# A nanobody interface with a bacterial DUF4258 domain-containing protein

The starting design was a 124-residue nanobody that laid its CDR3 loop along a strand of the target, a bacterial DUF4258 domain-containing protein, and rested its framework against the neighbouring helices.

Target sequence: MIHLKIFWEDEIREMRNALRTNTGFIVSEHFFKDRMLQRDISLMEVAEIILYGDIVEGFDVAKYPGYCNSDPVRSIIGKTSSGRILTVGVAIKSKQSFCVVTGYEGITPRLQNVAYDKGLLEENIVC

Starting nanobody: AVQLQASGGGFVQPGGSLRLSCAASGFTVSTSIMGWFRQAPGKEREFVSYIDDDGGSTYYADSVKGRFTISRDNSKNTVYLQMNSLRAEDTATYYCAKLEPTKRGNYYSLTLYWGQGTQVTVSS

Predicted starting complex, target first:
Amino acid sequence: MIHLKIFWEDEIREMRNALRTNTGFIVSEHFFKDRMLQRDISLMEVAEIILYGDIVEGFDVAKYPGYCNSDPVRSIIGKTSSGRILTVGVAIKSKQSFCVVTGYEGITPRLQNVAYDKGLLEENIVC
Amino acid sequence: AVQLQASGGGFVQPGGSLRLSCAASGFTVSTSIMGWFRQAPGKEREFVSYIDDDGGSTYYADSVKGRFTISRDNSKNTVYLQMNSLRAEDTATYYCAKLEPTKRGNYYSLTLYWGQGTQVTVSS
Repeated sequence: MIHLKIFWEDEIREMRNALRTNTGFIVSEHFFKDRMLQRDISLMEVAEIILYGDIVEGFDVAKYPGYCNSDPVRSIIGKTSSGRILTVGVAIKSKQSFCVVTGYEGITPRLQNVAYDKGLLEENIVC
Repeated sequence: AVQLQASGGGFVQPGGSLRLSCAASGFTVSTSIMGWFRQAPGKEREFVSYIDDDGGSTYYADSVKGRFTISRDNSKNTVYLQMNSLRAEDTATYYCAKLEPTKRGNYYSLTLYWGQGTQVTVSS
């Protein structure tokens, strides 16, 4: 875990750089229409999470819950300018190429401790 | 070609106001996702505000909410940022931005375009 975490700063930097290219960051048309619009998450909100959020977990191939991912995935969590807390899943296609594979509002139970440590929740440790 | 020209920066005292303008060419602002970002020296660029393509819904960073107002004038193809009650921490280079999804076969490429910045300095 520590070795993966030390690489996350470089990975998020490359994701942010890829947003400034024409080909480095993609979303499939099917996923965009079926998942992001149905969950009322805009492309700008996804961009905000990539630009200002933090990678909080990583999954090797085929390890992402509920999705048989063919590429490594990183979960990025952050707060949008409107105050919404979003989680965005990004597949790493190469060092400089990325794909949005999921997005949802809120914090899953597995991420509650991390979200509290990032200042996104007030109640996680109060028990 | 997409072009974004930010202007209206300057020197202002705390509590003052400025209005930034972003003149756009090569696309129509009324149907685009447009925003403002800022970067202070030695800091990462941060999000300030955006106006959505869904009839003009507006969004603001917590640090500027209630003080800044984003708007657009479709007849001039221009986006504005009205900045009131300015504080020293608002000192930064301000950038106009557009988020462009481009269809490429069975996927969309996402590209965030930035214009040249305009300097805002808030100091007594």

Residues are numbered sequentially along each chain, not by an antibody scheme, and belong to the nanobody unless assigned to the target. All structures and outcomes reflect how a predictive model saw the interface; none was measured in a laboratory.

In CDR3, Asn106, Tyr108, Leu110 and Leu112 formed backbone hydrogen bonds with target Glu29, Val27, Phe25 and Leu19, respectively. Ile33, Phe37, Tyr50 and Leu99 gathered around target Met44, while Lys103 formed a salt bridge with target Glu29. Each trial was compared with the parent sequence, the best design up to that point.

## The CDR3 strand and its surroundings

In trial 1, Leu110Ile + Leu112Phe raised computed binding. Ile110 lost the backbone bond to target Phe25, but its packing spread from target Val27 and Leu43 to include Leu19, Phe25 and Val46. Phe112 lay against target Leu19 and bonded through its backbone to target Asn22 instead, while Glu44 gained a salt bridge with target Arg20. Fuller coverage of this hydrophobic patch probably helped, although neither mutation was tested alone. Both were carried forward.

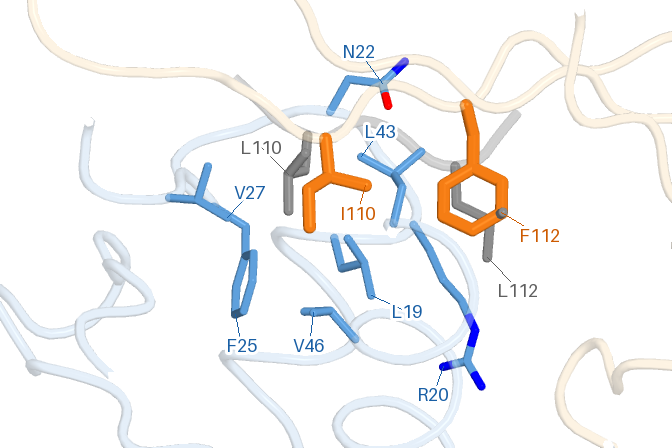
Leu110Ile + Leu112Phe near target Leu19, Phe25, Val27 and Leu43, with old side chains in gray, new ones in orange and target residues in blue. In every panel, a dashed line is a polar contact in that particular model; a bond that most other predictions lack is treated as absent in the text.

Trial 2, Ile33Leu + Tyr59Arg, had a strongly negative predicted effect. Residue 33 shifted from target Leu43 to Met44. Tyr59 had rested on target Ser81 and Ser82, whereas arginine paired with target Glu45 but also approached the positive charge of target Arg84. Repulsion there, and the loss of framework bonds to target Arg20, may have outweighed the new salt bridge.

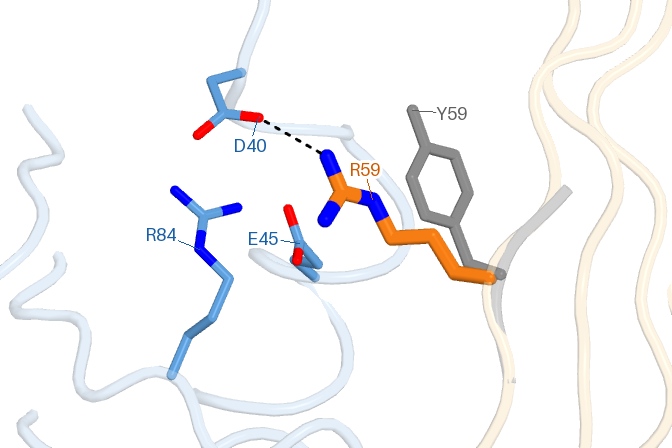
Tyr59Arg near target Glu45 and Arg84, with the parent laid onto the new pose.

With Tyr108Phe + Phe112Leu in trial 3, computed binding went down. Phe108 kept the backbone bond to target Val27 but no longer packed against that residue. Leu112 recovered its bond to target Leu19 and touched target Leu51, while the framework bonds to target Arg20 disappeared. Both mutations trimmed a side chain, and either could have loosened the fit.

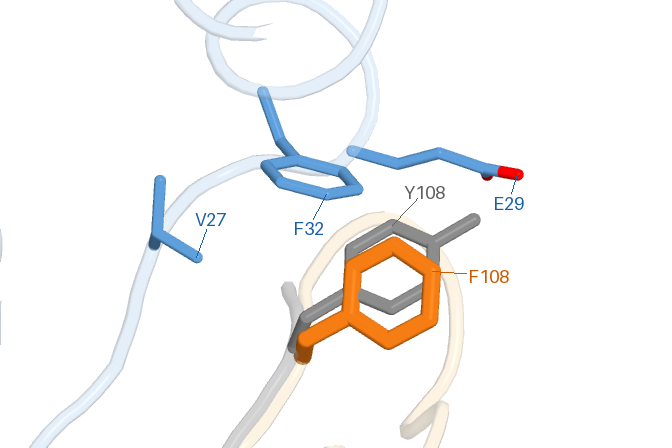
Tyr108Phe beside target Val27, Glu29 and Phe32.

Ile33Trp + Phe112Gln, in trial 4, was expected to reduce affinity sharply. The variant could not be placed reliably, leaving its contacts unknown. Tryptophan may have been too bulky where Ile33 met target Leu43, and polar glutamine may have been a poor partner for target Leu19.

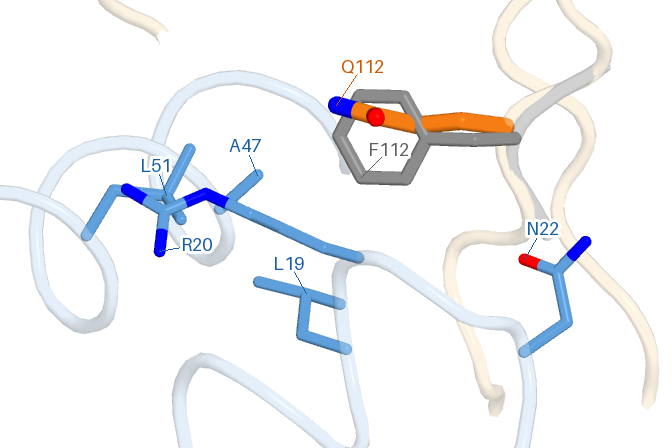
Phe112Gln laid onto the parent's pose, near target Leu19, Ala47 and Leu51.

In trial 5, Tyr50Asp + Tyr108Asn sent computed binding far down, and no dependable complex emerged. Tyr50 had covered target Met44, and Tyr108 had lain against target Val27, Glu29 and Phe32. Short polar side chains presumably could not replace the broad surfaces of these rings.

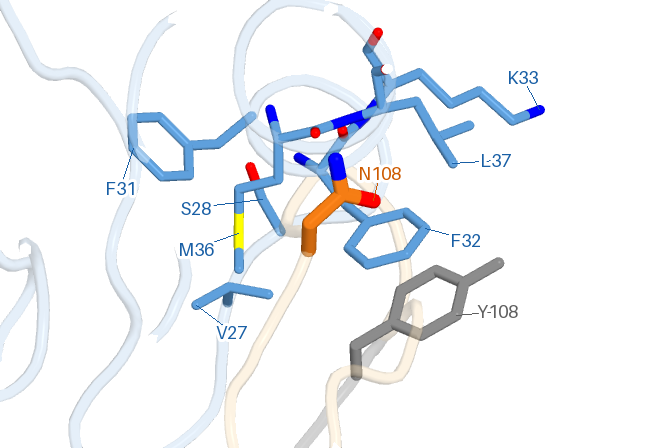
Tyr108Asn superimposed on the parent's pose, near target Val27, Phe32 and Met36.

## The rim and the hydrophobic centre

The predicted effect of trial 6, Tyr59Thr + Asn106His, was strongly negative. His106 formed hydrogen bonds with target Glu29, which asparagine had only brushed in the parent sequence. However, Thr59 merely grazed target Ser82, Ile110 lost its packing against target Phe25, and Lys103 came near the like-charged target Lys33. These costs apparently exceeded any gain from the new bonds.

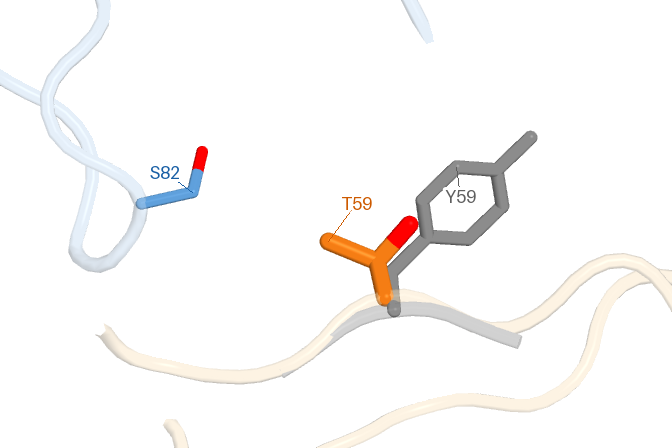
Tyr59Thr beside target Ser82, with the parent laid onto the new pose.

Trial 7 introduced Ser109Val + Ile110His, and computed binding fell steeply, with no trustworthy placement. Ser109 had only skimmed target Phe25 and Ile26, whereas Ile110 had sat among nonpolar side chains. Burying a polar imidazole there seemed the likelier cause, though the valine could have contributed.

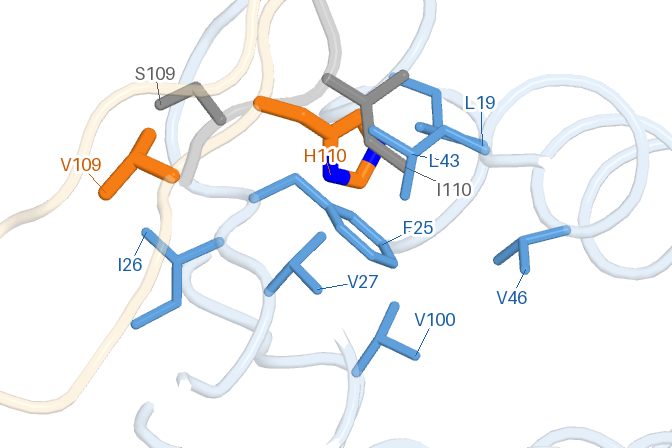
Ser109Val + Ile110His near target Phe25, Ile26, Val27 and Leu43.

Tyr59Trp + Asn106Gly, in trial 8, was expected to reduce affinity greatly and left the binding mode uncertain. The larger ring may have fitted poorly against target Ser81 and Ser82, while glycine may have made CDR3 too flexible near target Glu29.

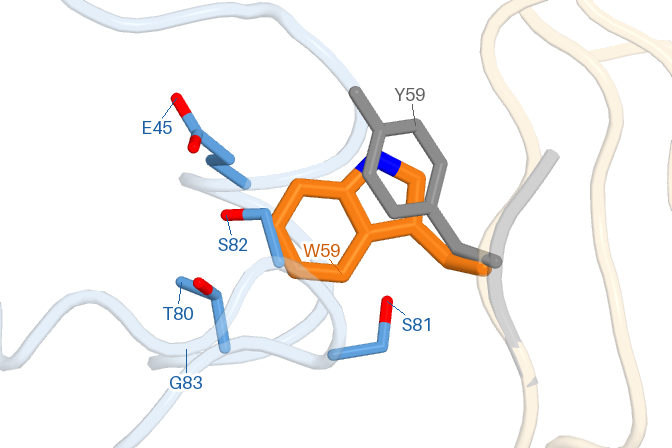
Tyr59Trp overlaid on the parent's pose, near target Glu45, Ser81 and Ser82.

For Ile33Pro + Tyr107Phe in trial 9, the predicted effect was large and negative, and the geometry unresolved. Proline, which lacks a backbone hydrogen-bond donor, could have distorted CDR1 beside target Leu43. The other mutation removed only a hydroxyl from a ring that had contacted target Ile26, Ser28 and Cys99, but its share could not be separated.

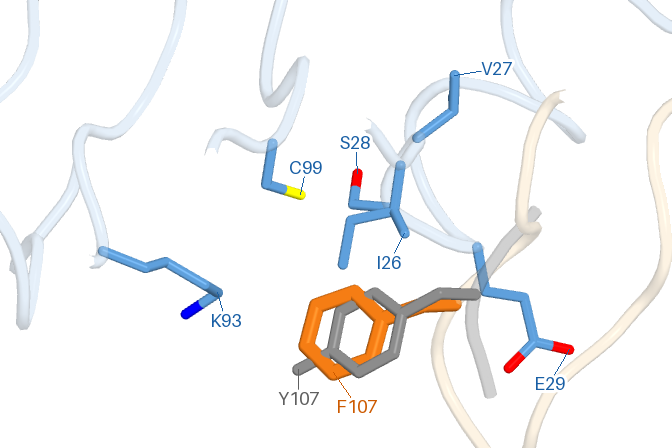
Tyr107Phe beside target Ile26, Ser28 and Cys99.

In trial 10, Tyr50Gln + Ile110His lowered computed binding severely, without yielding a reliable structure. Glutamine removed the ring over target Met44, and histidine again replaced the isoleucine facing target Phe25 and Val27. The repeated result suggested that this pocket preferred a nonpolar occupant, although histidine was never tried alone.

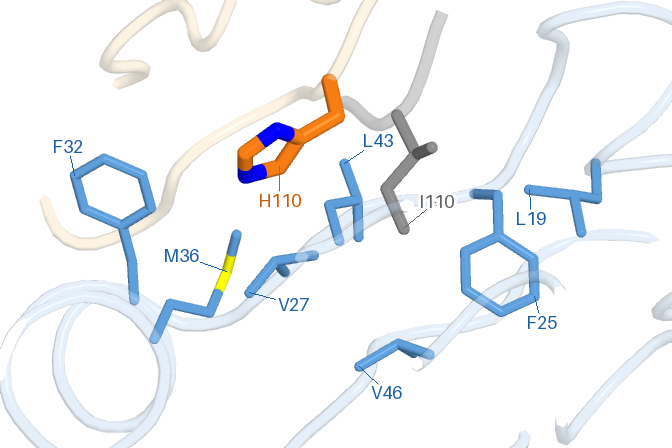
Ile110His among target Leu19, Phe25, Val27 and Val46.

## The base of CDR3

Trial 11, Thr111Ser + Phe112Leu, was expected to reduce affinity substantially. Thr111 had scarcely reached target Asn22, whereas serine bonded to the backbone of target Thr21. Leu112 bonded to target Leu19 and met target Met44 and Leu51. As in trial 3, Glu44 lost its salt bridge with target Arg20, which now lay near the nanobody's own Arg45. This less favorable arrangement of charges may explain part of the decline.

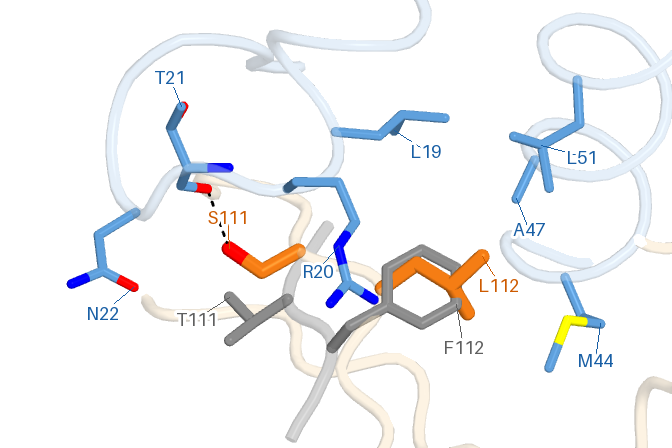
Thr111Ser + Phe112Leu near target Leu19, Arg20, Thr21 and Leu51.

With Asn106Arg + Phe112Thr in trial 12, computed binding dropped markedly, and no contacts could be assigned with confidence. Threonine was probably too small and polar to replace the ring against target Leu19. Arginine might have paired with target Glu29, but its contribution remained unknown.

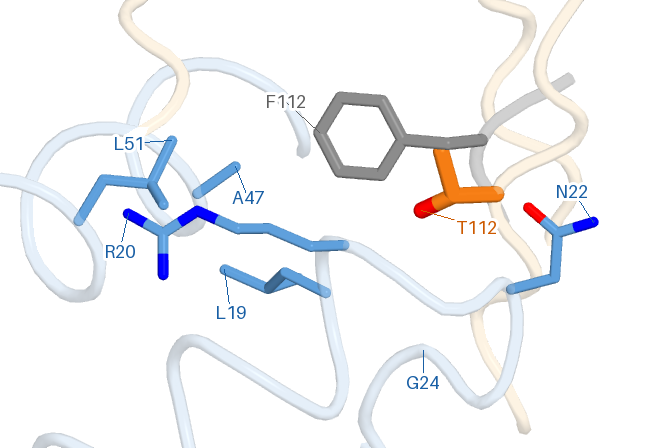
Phe112Thr near target Leu19, Asn22, Ala47 and Leu51.

Ile110Val + Thr111Ile, in trial 13, left predicted affinity essentially unchanged. The smaller Val110 no longer reached target Leu19 or Val46 but restored the backbone bond to target Phe25, while Ile111 settled against target Asn22. Gains and losses seemed to balance, and the parent sequence from trial 1 was retained.

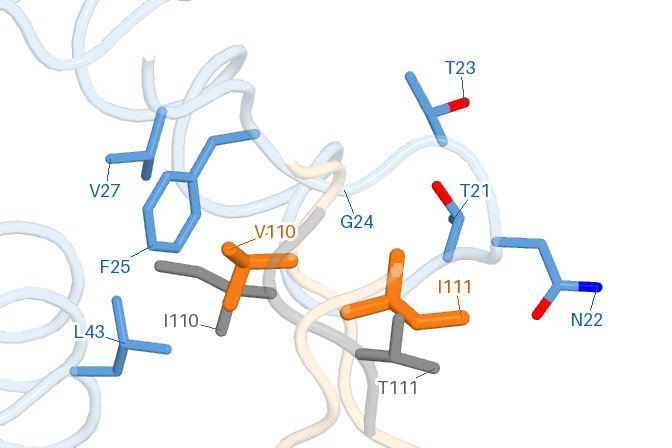
Ile110Val + Thr111Ile beside target Asn22, Phe25, Val27 and Leu43.

## The surface around target Arg39 and Leu43

In trial 14, Asp54Trp + Glu100Phe had a strongly negative predicted effect and gave no credible pose. The original residues had made only glancing contact with target Arg39 and Leu43, respectively, so the contacts did not explain the result.

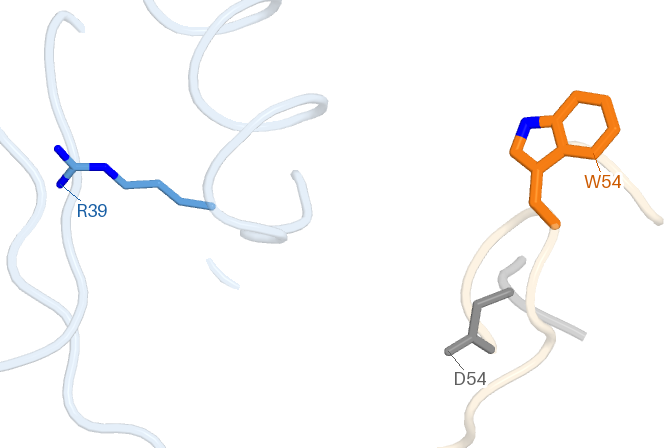
Asp54Trp laid onto the parent's pose, beside target Arg39.

Trial 15, Pro101Leu + Ile110Met, was expected to enhance affinity. Proline had touched target Phe32, whereas Leu101 also reached target Val27, Met36 and Leu43. Met110 kept the isoleucine's packing partners, added target Ala47 and regained the backbone bond to target Phe25. Nearby, Phe112 gained contact with target Leu51. Flexible, unbranched methionine plausibly filled the pocket while letting the strands pair, and leucine extended the hydrophobic cover. Both mutations were kept, with their separate contributions unresolved.

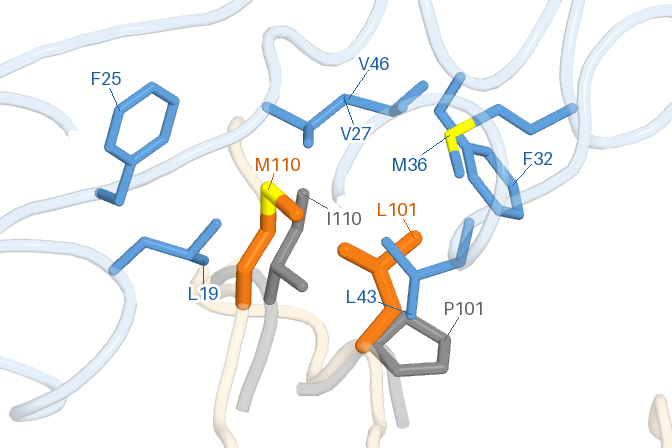
Pro101Leu + Ile110Met among target Phe25, Val27, Phe32, Met36 and Leu43.

## The whole interface

The best design carried Pro101Leu + Leu110Met + Leu112Phe relative to the start. Its computed binding was far higher, and its interface was confidently predicted.

Final nanobody: AVQLQASGGGFVQPGGSLRLSCAASGFTVSTSIMGWFRQAPGKEREFVSYIDDDGGSTYYADSVKGRFTISRDNSKNTVYLQMNSLRAEDTATYYCAKLELTKRGNYYSMTFYWGQGTQVTVSS

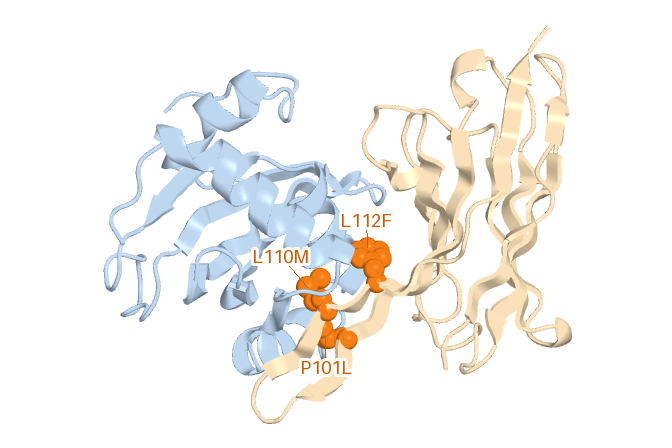
The final complex, with the target in pale blue, the nanobody in pale orange and the mutated side chains as orange spheres.

The predictions favored a binder whose backbone at positions 108 and 110 paired with target Val27 and Phe25, and whose nonpolar side chains filled the adjoining surface. The preferred combination was leucine at 101 near target Phe32 and Met36, methionine at 110 in the central pocket, and phenylalanine at 112 against target Leu19, Ala47 and Leu51. Around these, the best design retained Phe47, Ile33 and Leu99, and tyrosines at 50, 59, 107 and 108. Glu44, Asp53 and Lys103 supplied charges complementary to target Arg20, Arg39 and Glu29.

The predictions disfavored variants with polar residues at 110 or 112, a return to leucine at 112, replacements for Ile33 or the interface tyrosines, or large aromatics at 54 and 100. Because every mutation came in a pair, these preferences apply more securely to the combinations than to any single position.